The starting design was an 82-residue helical minibinder, modelled with its second and third helices and nearby loops lying against a cupin domain-containing protein from unclassified Caldilineaceae.

Target sequence: MTEFPCASSKPGLDSGRKKQRTTLHKNHERRKPTMADGMRYIFKVSDVPLIQSPDGTMQDSVMITEDTCGSDQYTAGLFWVRPGTHGHSDVHPGQDEVYYIISGRGILHLEGVEHRMEAGDVVFVPKGHEHSVSNDGDEVLSLFWAIGEGWSKLPEIRDELSTWPEIPADQHW

Starting binder: SVTFSDEEFEAVREHLRRAARRGRVASLPDKDPAAAAERSVEAHVKALRFFYDQMKAFEVGSPPHLWYRRLFLNKLAYLLSL

Modelled complex:
Amino acid sequence: MTEFPCASSKPGLDSGRKKQRTTLHKNHERRKPTMADGMRYIFKVSDVPLIQSPDGTMQDSVMITEDTCGSDQYTAGLFWVRPGTHGHSDVHPGQDEVYYIISGRGILHLEGVEHRMEAGDVVFVPKGHEHSVSNDGDEVLSLFWAIGEGWSKLPEIRDELSTWPEIPADQHW
Amino acid sequence: SVTFSDEEFEAVREHLRRAARRGRVASLPDKDPAAAAERSVEAHVKALRFFYDQMKAFEVGSPPHLWYRRLFLNKLAYLLSL
């Protein structure tokens, strides 16, 4: 199952799937966005759904997709981990992932080896390797993530993230 | 409710060690490939245990319990398929 460095499938991972409501998934029934329809190229957190893991430890926004900007080679967004928590593990069998650490600090667990991360770091997660992120600090860990594949071709990530409830923007940490 | 004994976790570990000897467990490139494979085996068992422990920590039937139960069962099935 593909998951964020959190604990697996990013808003999503695996064989169960995700995420419908007032919300994100309803917008997918409209016609496909095009350049002429004002596809977005610069994203704020408020421009996309904010979702939260069912245990309340992680928040995510998927921003770069085919539907938002026409990207068929990258999926990317922002991810947040609550202080003092462990993210859950993930494996992306076919896709490399990169992070940029925006703020806070934490630990990348990559095949059992711990790598400390801090704001300003660039992180590479090779495909096919189990990884997770934990936040052993006292501030929210915030990071950009990107996977080298289009959202439509990441069913395990989509299915995992569909299990994460959408939350109001004012509950963003 | 799902239960999984220490003996069952050990059985998964031994299964993964056998899978690793057959080249079915991914590991990072390393000057000591056997040590890298063993670290990958242990990382998988640790992740499986983490999902199990989280599942047991939440009220049965709650959203986080069901989430971790699914994560545990999916991870277990994947590991046993190797």

At one end of the interface, binder L28, R39, S40 and H44 met the target loops around E111 and E130. In the middle, binder F50, F51 and L71 gathered around target H88. At the other end, helix 3 rested near target D55, E160 and W164. All structures and binding effects here are computed, so they are plausible estimates rather than measurements.

## Variant 1: R39->Q/R70->L

Predicted affinity was far lower with R39->Q/R70->L than for the starting design, the first parent. R39 in helix 2 had rested against target V113, while R70 in helix 3 had formed a salt bridge with target E160 and a hydrogen bond to T163. The variant had no reliable pose. Losing positive charge beside an acidic surface may have hurt, but neither edit was tested alone.

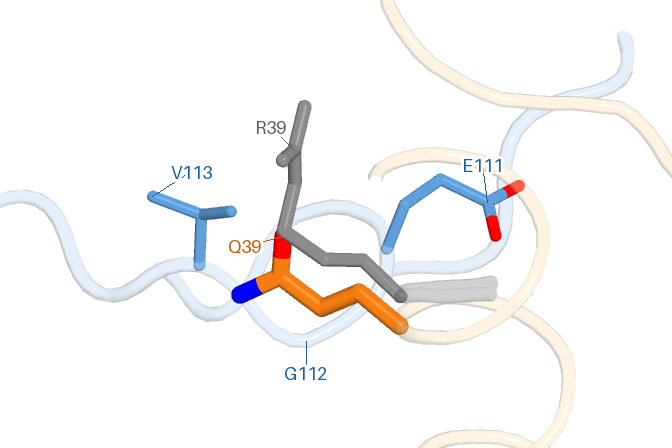
R39->Q near target E111, G112 and V113, with the old side chain gray, the new one orange and target residues blue. Here and below, any dashes link polar atoms that lie close in one sampled model; only those that persist from model to model count as bonds in the text.

## Variant 2: A43->K

A43->K, in helix 2, ranked far worse. The alanine had only grazed target E111, G112 and E130, and with lysine the binder could not be placed with confidence. A positive charge looks attractive beside those glutamates, but there was probably too little room.

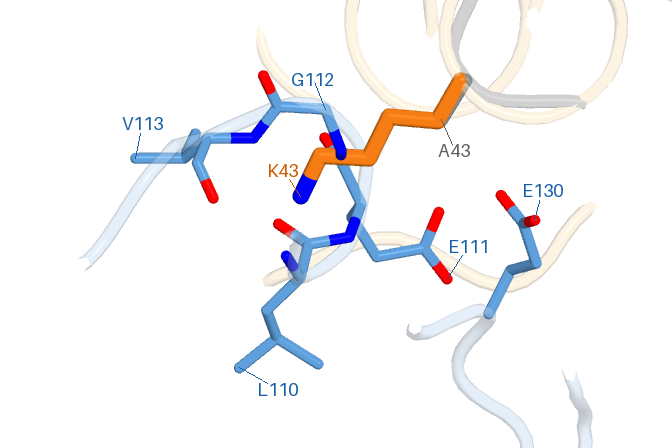
A43->K, laid onto the parent's pose, beside target L110, E111, G112, V113 and E130.

## Variant 3: F50->Q

F50->Q left predicted affinity about the same, and the parent was kept. This helix 2 ring had lain against target H86 and H88, which glutamine only brushed. The binder shifted and gained contacts with target G128, E130 and T163, perhaps offsetting the loss.

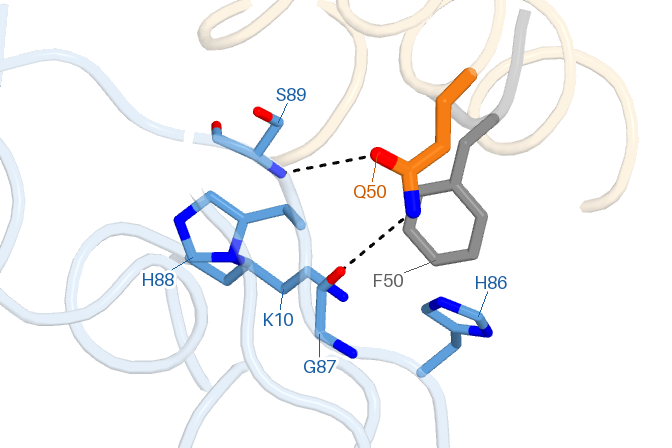
F50->Q beside target H86, G87, H88 and S89.

## Variant 4: F50->E/P64->A

The pair F50->E/P64->A was computed to be roughly neutral and was not carried forward. Glutamate made no lasting contact in place of the ring, while alanine in helix 3 still touched target D55, as proline had. Other contacts came and went, suggesting again that the interface could adjust to losing F50.

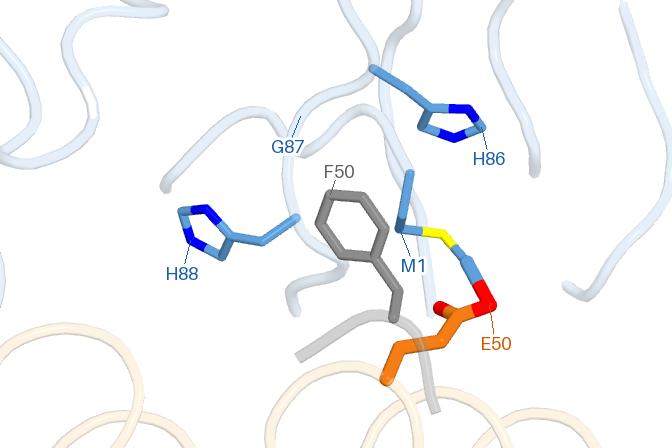
F50->E near target H86, G87 and H88.

## Variant 5: W67->Y

W67->Y ranked worse. From helix 3, tryptophan had spread across target S53, P54, D55, M58 and W164 and hydrogen-bonded to E160. Tyrosine bonded to both E160 and W164 but lost S53, D55 and M58, so the smaller ring's reduced coverage may explain the cost in this parent.

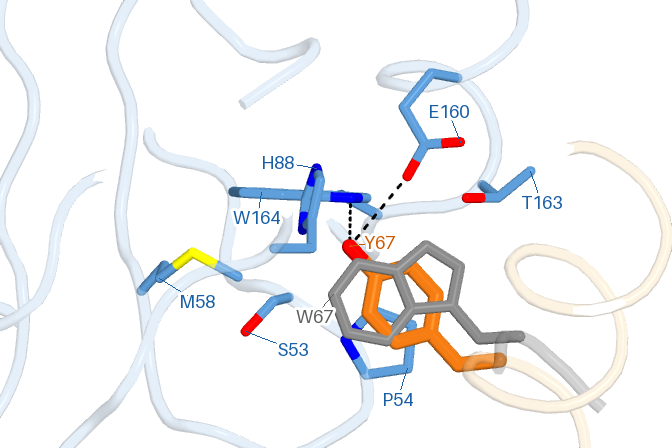
W67->Y among target S53, P54, M58, E160 and W164.

## Variant 6: K75->Y

K75->Y was computed to be strongly unfavorable. The helix 3 lysine had made only glancing contact with target S89 and E130, yet tyrosine left no dependable pose. A flexible, positive side chain presumably suits the neighborhood of that glutamate better than a bulky ring.

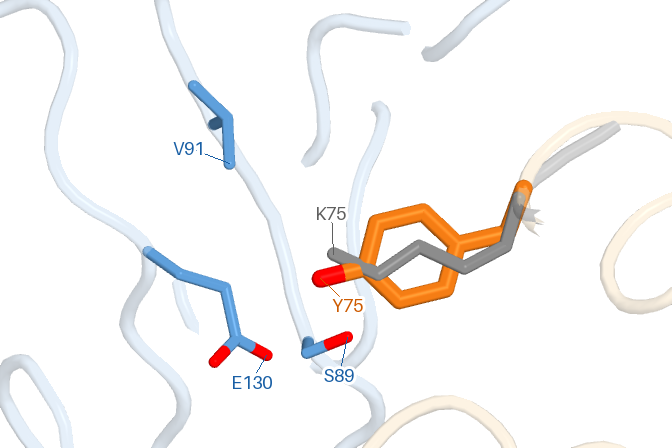
K75->Y, overlaid on the parent's pose, near target S89, V91 and E130.

## Variant 7: S40->E

With S40->E, predicted affinity was much lower. Serine in helix 2 had hydrogen-bonded to target E111, and the variant found no convincing placement. Glutamate cannot normally donate that bond, and it probably brought like charges together.

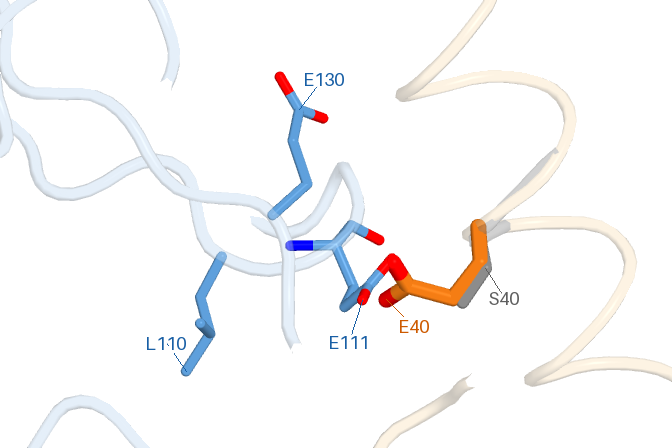
S40->E, laid onto the parent's pose, beside target L110, E111 and E130.

## Variant 8: R39->K/L71->E

Together, R39->K/L71->E ranked far worse. The pose moved, and position 39 traded its contact with target V113 for a light touch on E111. L71 in helix 3 had leaned on target H88, whereas glutamate ended up near target E160. Repulsion is a likely contributor, though the two edits cannot be separated.

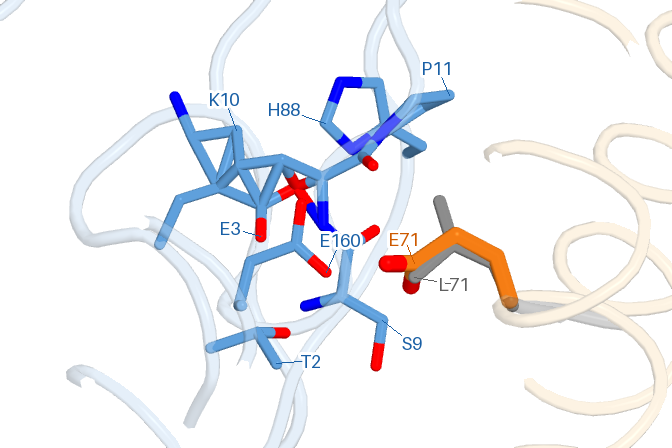
L71->E with target residues including K10, H88 and E160.

## Variant 9: Y68->F

Predicted affinity fell sharply with Y68->F. This helix 3 tyrosine had both pressed against target D55 and hydrogen-bonded to it, and without its hydroxyl the binder's placement became uncertain. That points to the hydrogen bond as an important anchor.

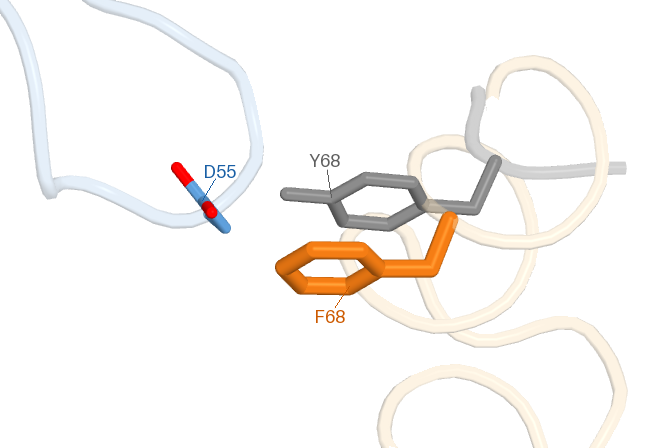
Y68->F beside target D55.

## Variant 10: W67->K

W67->K ranked far below the parent. No trustworthy pose replaced the tryptophan's broad contact around target P54, M58 and W164. Lysine could in principle pair with target E160, but this patch appears to need an aromatic face.

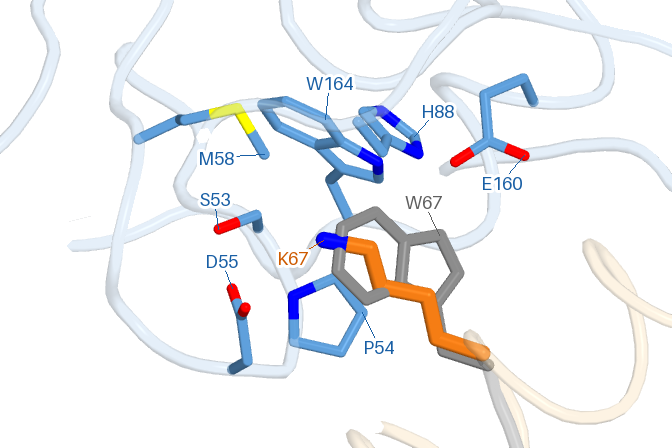
W67->K, overlaid on the parent's pose, among target P54, D55, M58, E160 and W164.

## Variant 11: L28->A/H44->R

Predicted affinity was higher with L28->A/H44->R, which became the new parent. H44 in helix 2 had simply rested on target E130. Arginine added salt bridges to target E111 and E130 and a hydrogen bond to the G128 backbone. Meanwhile, alanine in the binder's loop gave up most of leucine's contact with target L110, E111 and H129. The charge pairing plausibly outweighed that loss, though this variant alone could not show it.

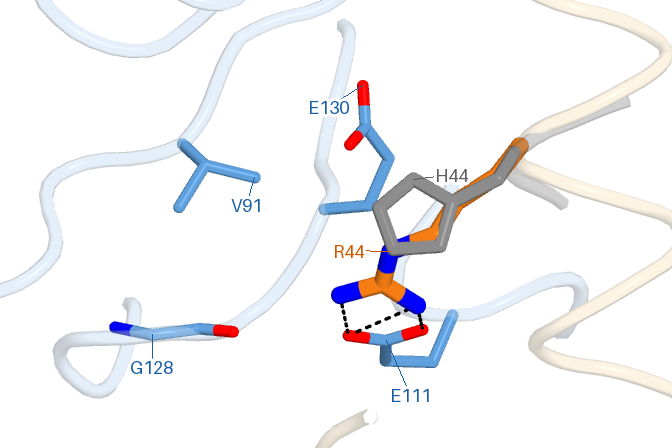
H44->R near target V91, E111, G128 and E130.

## Variant 12: P64->I

P64->I was computed to be unfavorable. Isoleucine kept proline's contact with target D55 and also reached P54, but the binder moved. At the far end, binder S40 switched from the side chain of target E111 to its backbone, and binder R44 lost its bond to target G128. The added bulk may have disturbed the overall fit.

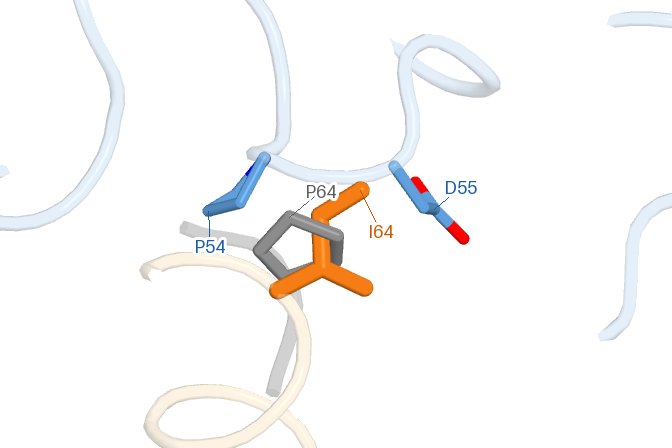
P64->I beside target P54 and D55.

## Variant 13: A28->L

A28->L ranked better and was carried forward. Where alanine had just skimmed target E111, leucine again nestled against L110, E111 and H129, although binder R44 lost its bond to target G128. The new parent differed from the start only by H44->R, so the earlier predicted gain could now be credited to arginine.

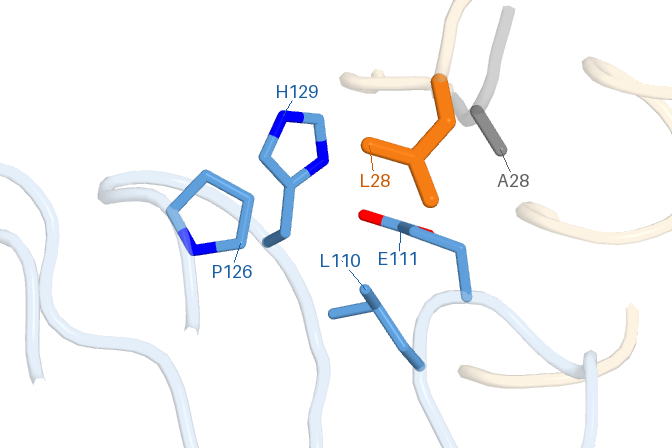
A28->L among target L110, E111, P126 and H129.

## Variant 14: A43->L/Y78->I

Predicted affinity was far lower for A43->L/Y78->I. Alanine had sat against target E111, and leucine extended to G112 and E130 in a displaced pose. In helix 3, isoleucine lost tyrosine's faint contact with target V91. Crowding at position 43 would fit the lysine result, but either edit could be responsible.

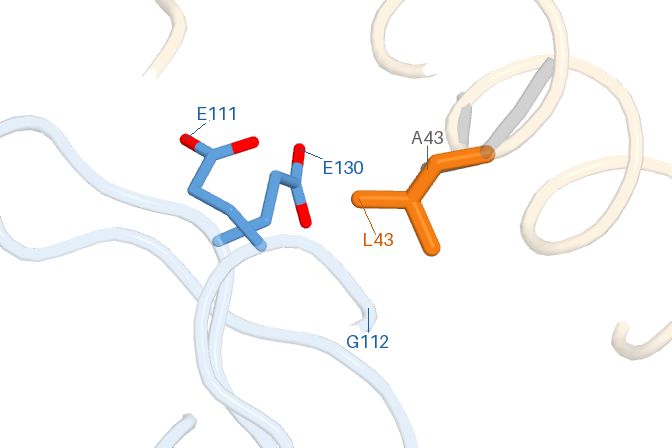
A43->L, with the parent laid onto the new pose, near target E111, G112 and E130.

## Variant 15: W67->Y

Tried on the current parent, W67->Y ranked about the same and was not kept. Tyrosine again covered less of the target than tryptophan while hydrogen-bonding to E160 and W164. This time binder L71 gained contact with target E160, and binder Y78 with target V91, which may have compensated.

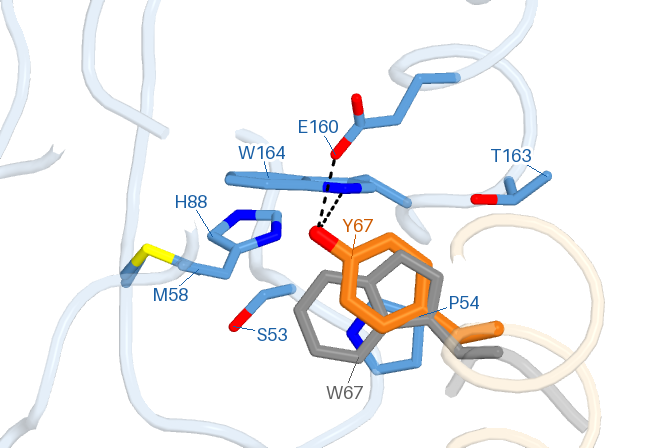
W67->Y surrounded by target P54, M58, H88, E160 and W164.

## Variant 16: Y68->H

Y68->H was computed to be highly unfavorable. Histidine only grazed target D55 and H88, losing tyrosine's hydrogen bond and close fit with D55. It can donate a hydrogen bond too, but was probably too short to reach.

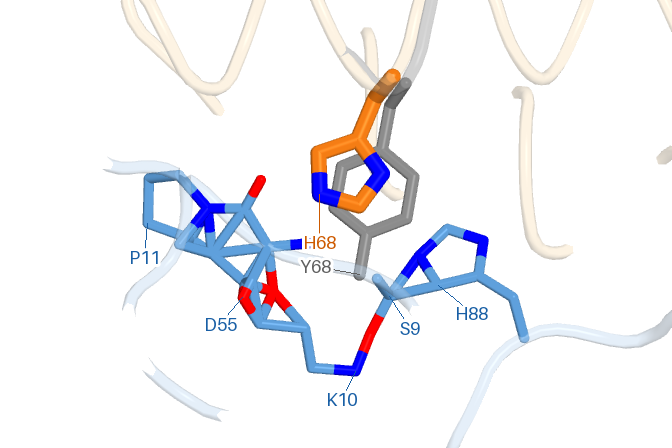
Y68->H, with the parent laid onto the new pose, near target K10, D55 and H88.

## Variant 17: L28->F/Y68->F

The combination L28->F/Y68->F ranked worse. F28 kept leucine's contacts and added target P126. F68 still lay against target D55 but without the hydrogen bond, and binder F58 lost touch with that aspartate. The missing hydroxyl is the likelier cause, given variant 9, though L28->F was never tested alone.

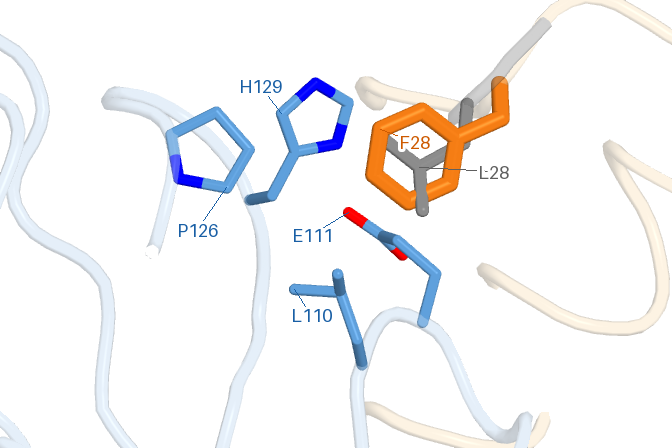
L28->F among target L110, E111, P126 and H129.

## Variant 18: F51->N

F51->N raised predicted affinity and was kept. The helix 2 phenylalanine had pressed on target H88, which asparagine scarcely reached. Elsewhere, binder F50 gained contact with target G87, binder K75 hydrogen-bonded to the backbone of target S89, and binder Y78 met target V91. Removing the ring may have let these residues settle closer.

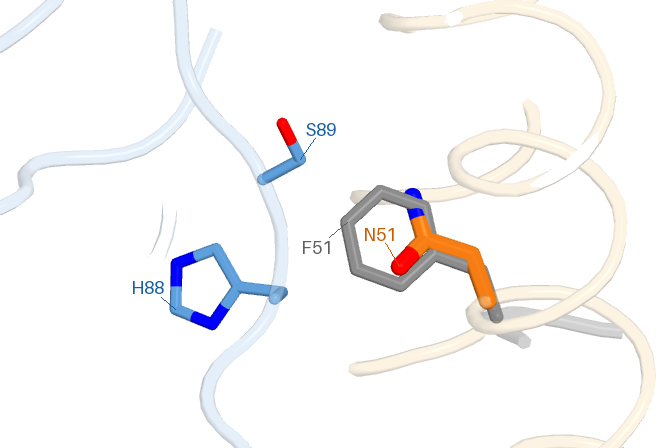
F51->N beside target H88 and S89.

## The final design and what the target wants

The best design carried H44->R/F51->N and ranked far better than the start, with a confidently predicted interface.

Final binder: SVTFSDEEFEAVREHLRRAARRGRVASLPDKDPAAAAERSVEARVKALRFNYDQMKAFEVGSPPHLWYRRLFLNKLAYLLSL

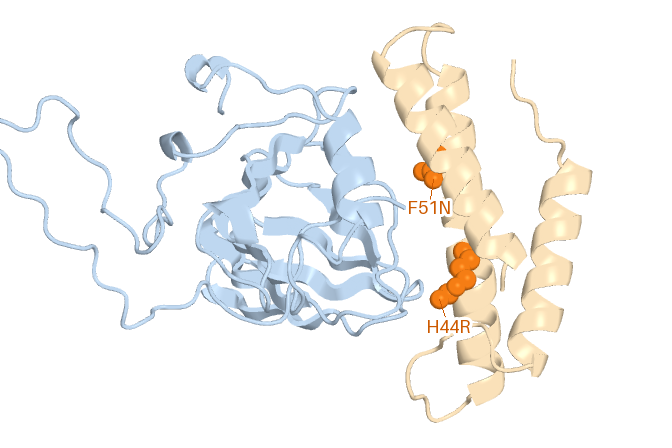
The final complex, with the target pale blue, the binder pale orange and the side chains changed from the start as orange spheres.

Around target E111 and E130, the predictions favor well-placed positive charges and hydrogen-bond donors: binder R44 and K75 for salt bridges, and S40 for a hydrogen bond. They also favor leucine over alanine at binder position 28 and a small side chain at 43, where even lysine ranked poorly.

Around target D55 and W164, they favor tyrosine at binder position 68, hydroxyl included, and an aromatic ring at 67, with tryptophan more dependable than tyrosine. Near target H88, binder L71 and F50 supply nonpolar contact, although F50 was replaceable, and position 51 ranked better as a smaller, polar asparagine.

The predictions argue against glutamate at binder position 40, isoleucine at 64, lysine at 67 and tyrosine at 75. On the weaker evidence of paired edits, they also discourage an acidic residue at 71 and removing R39 and R70 together.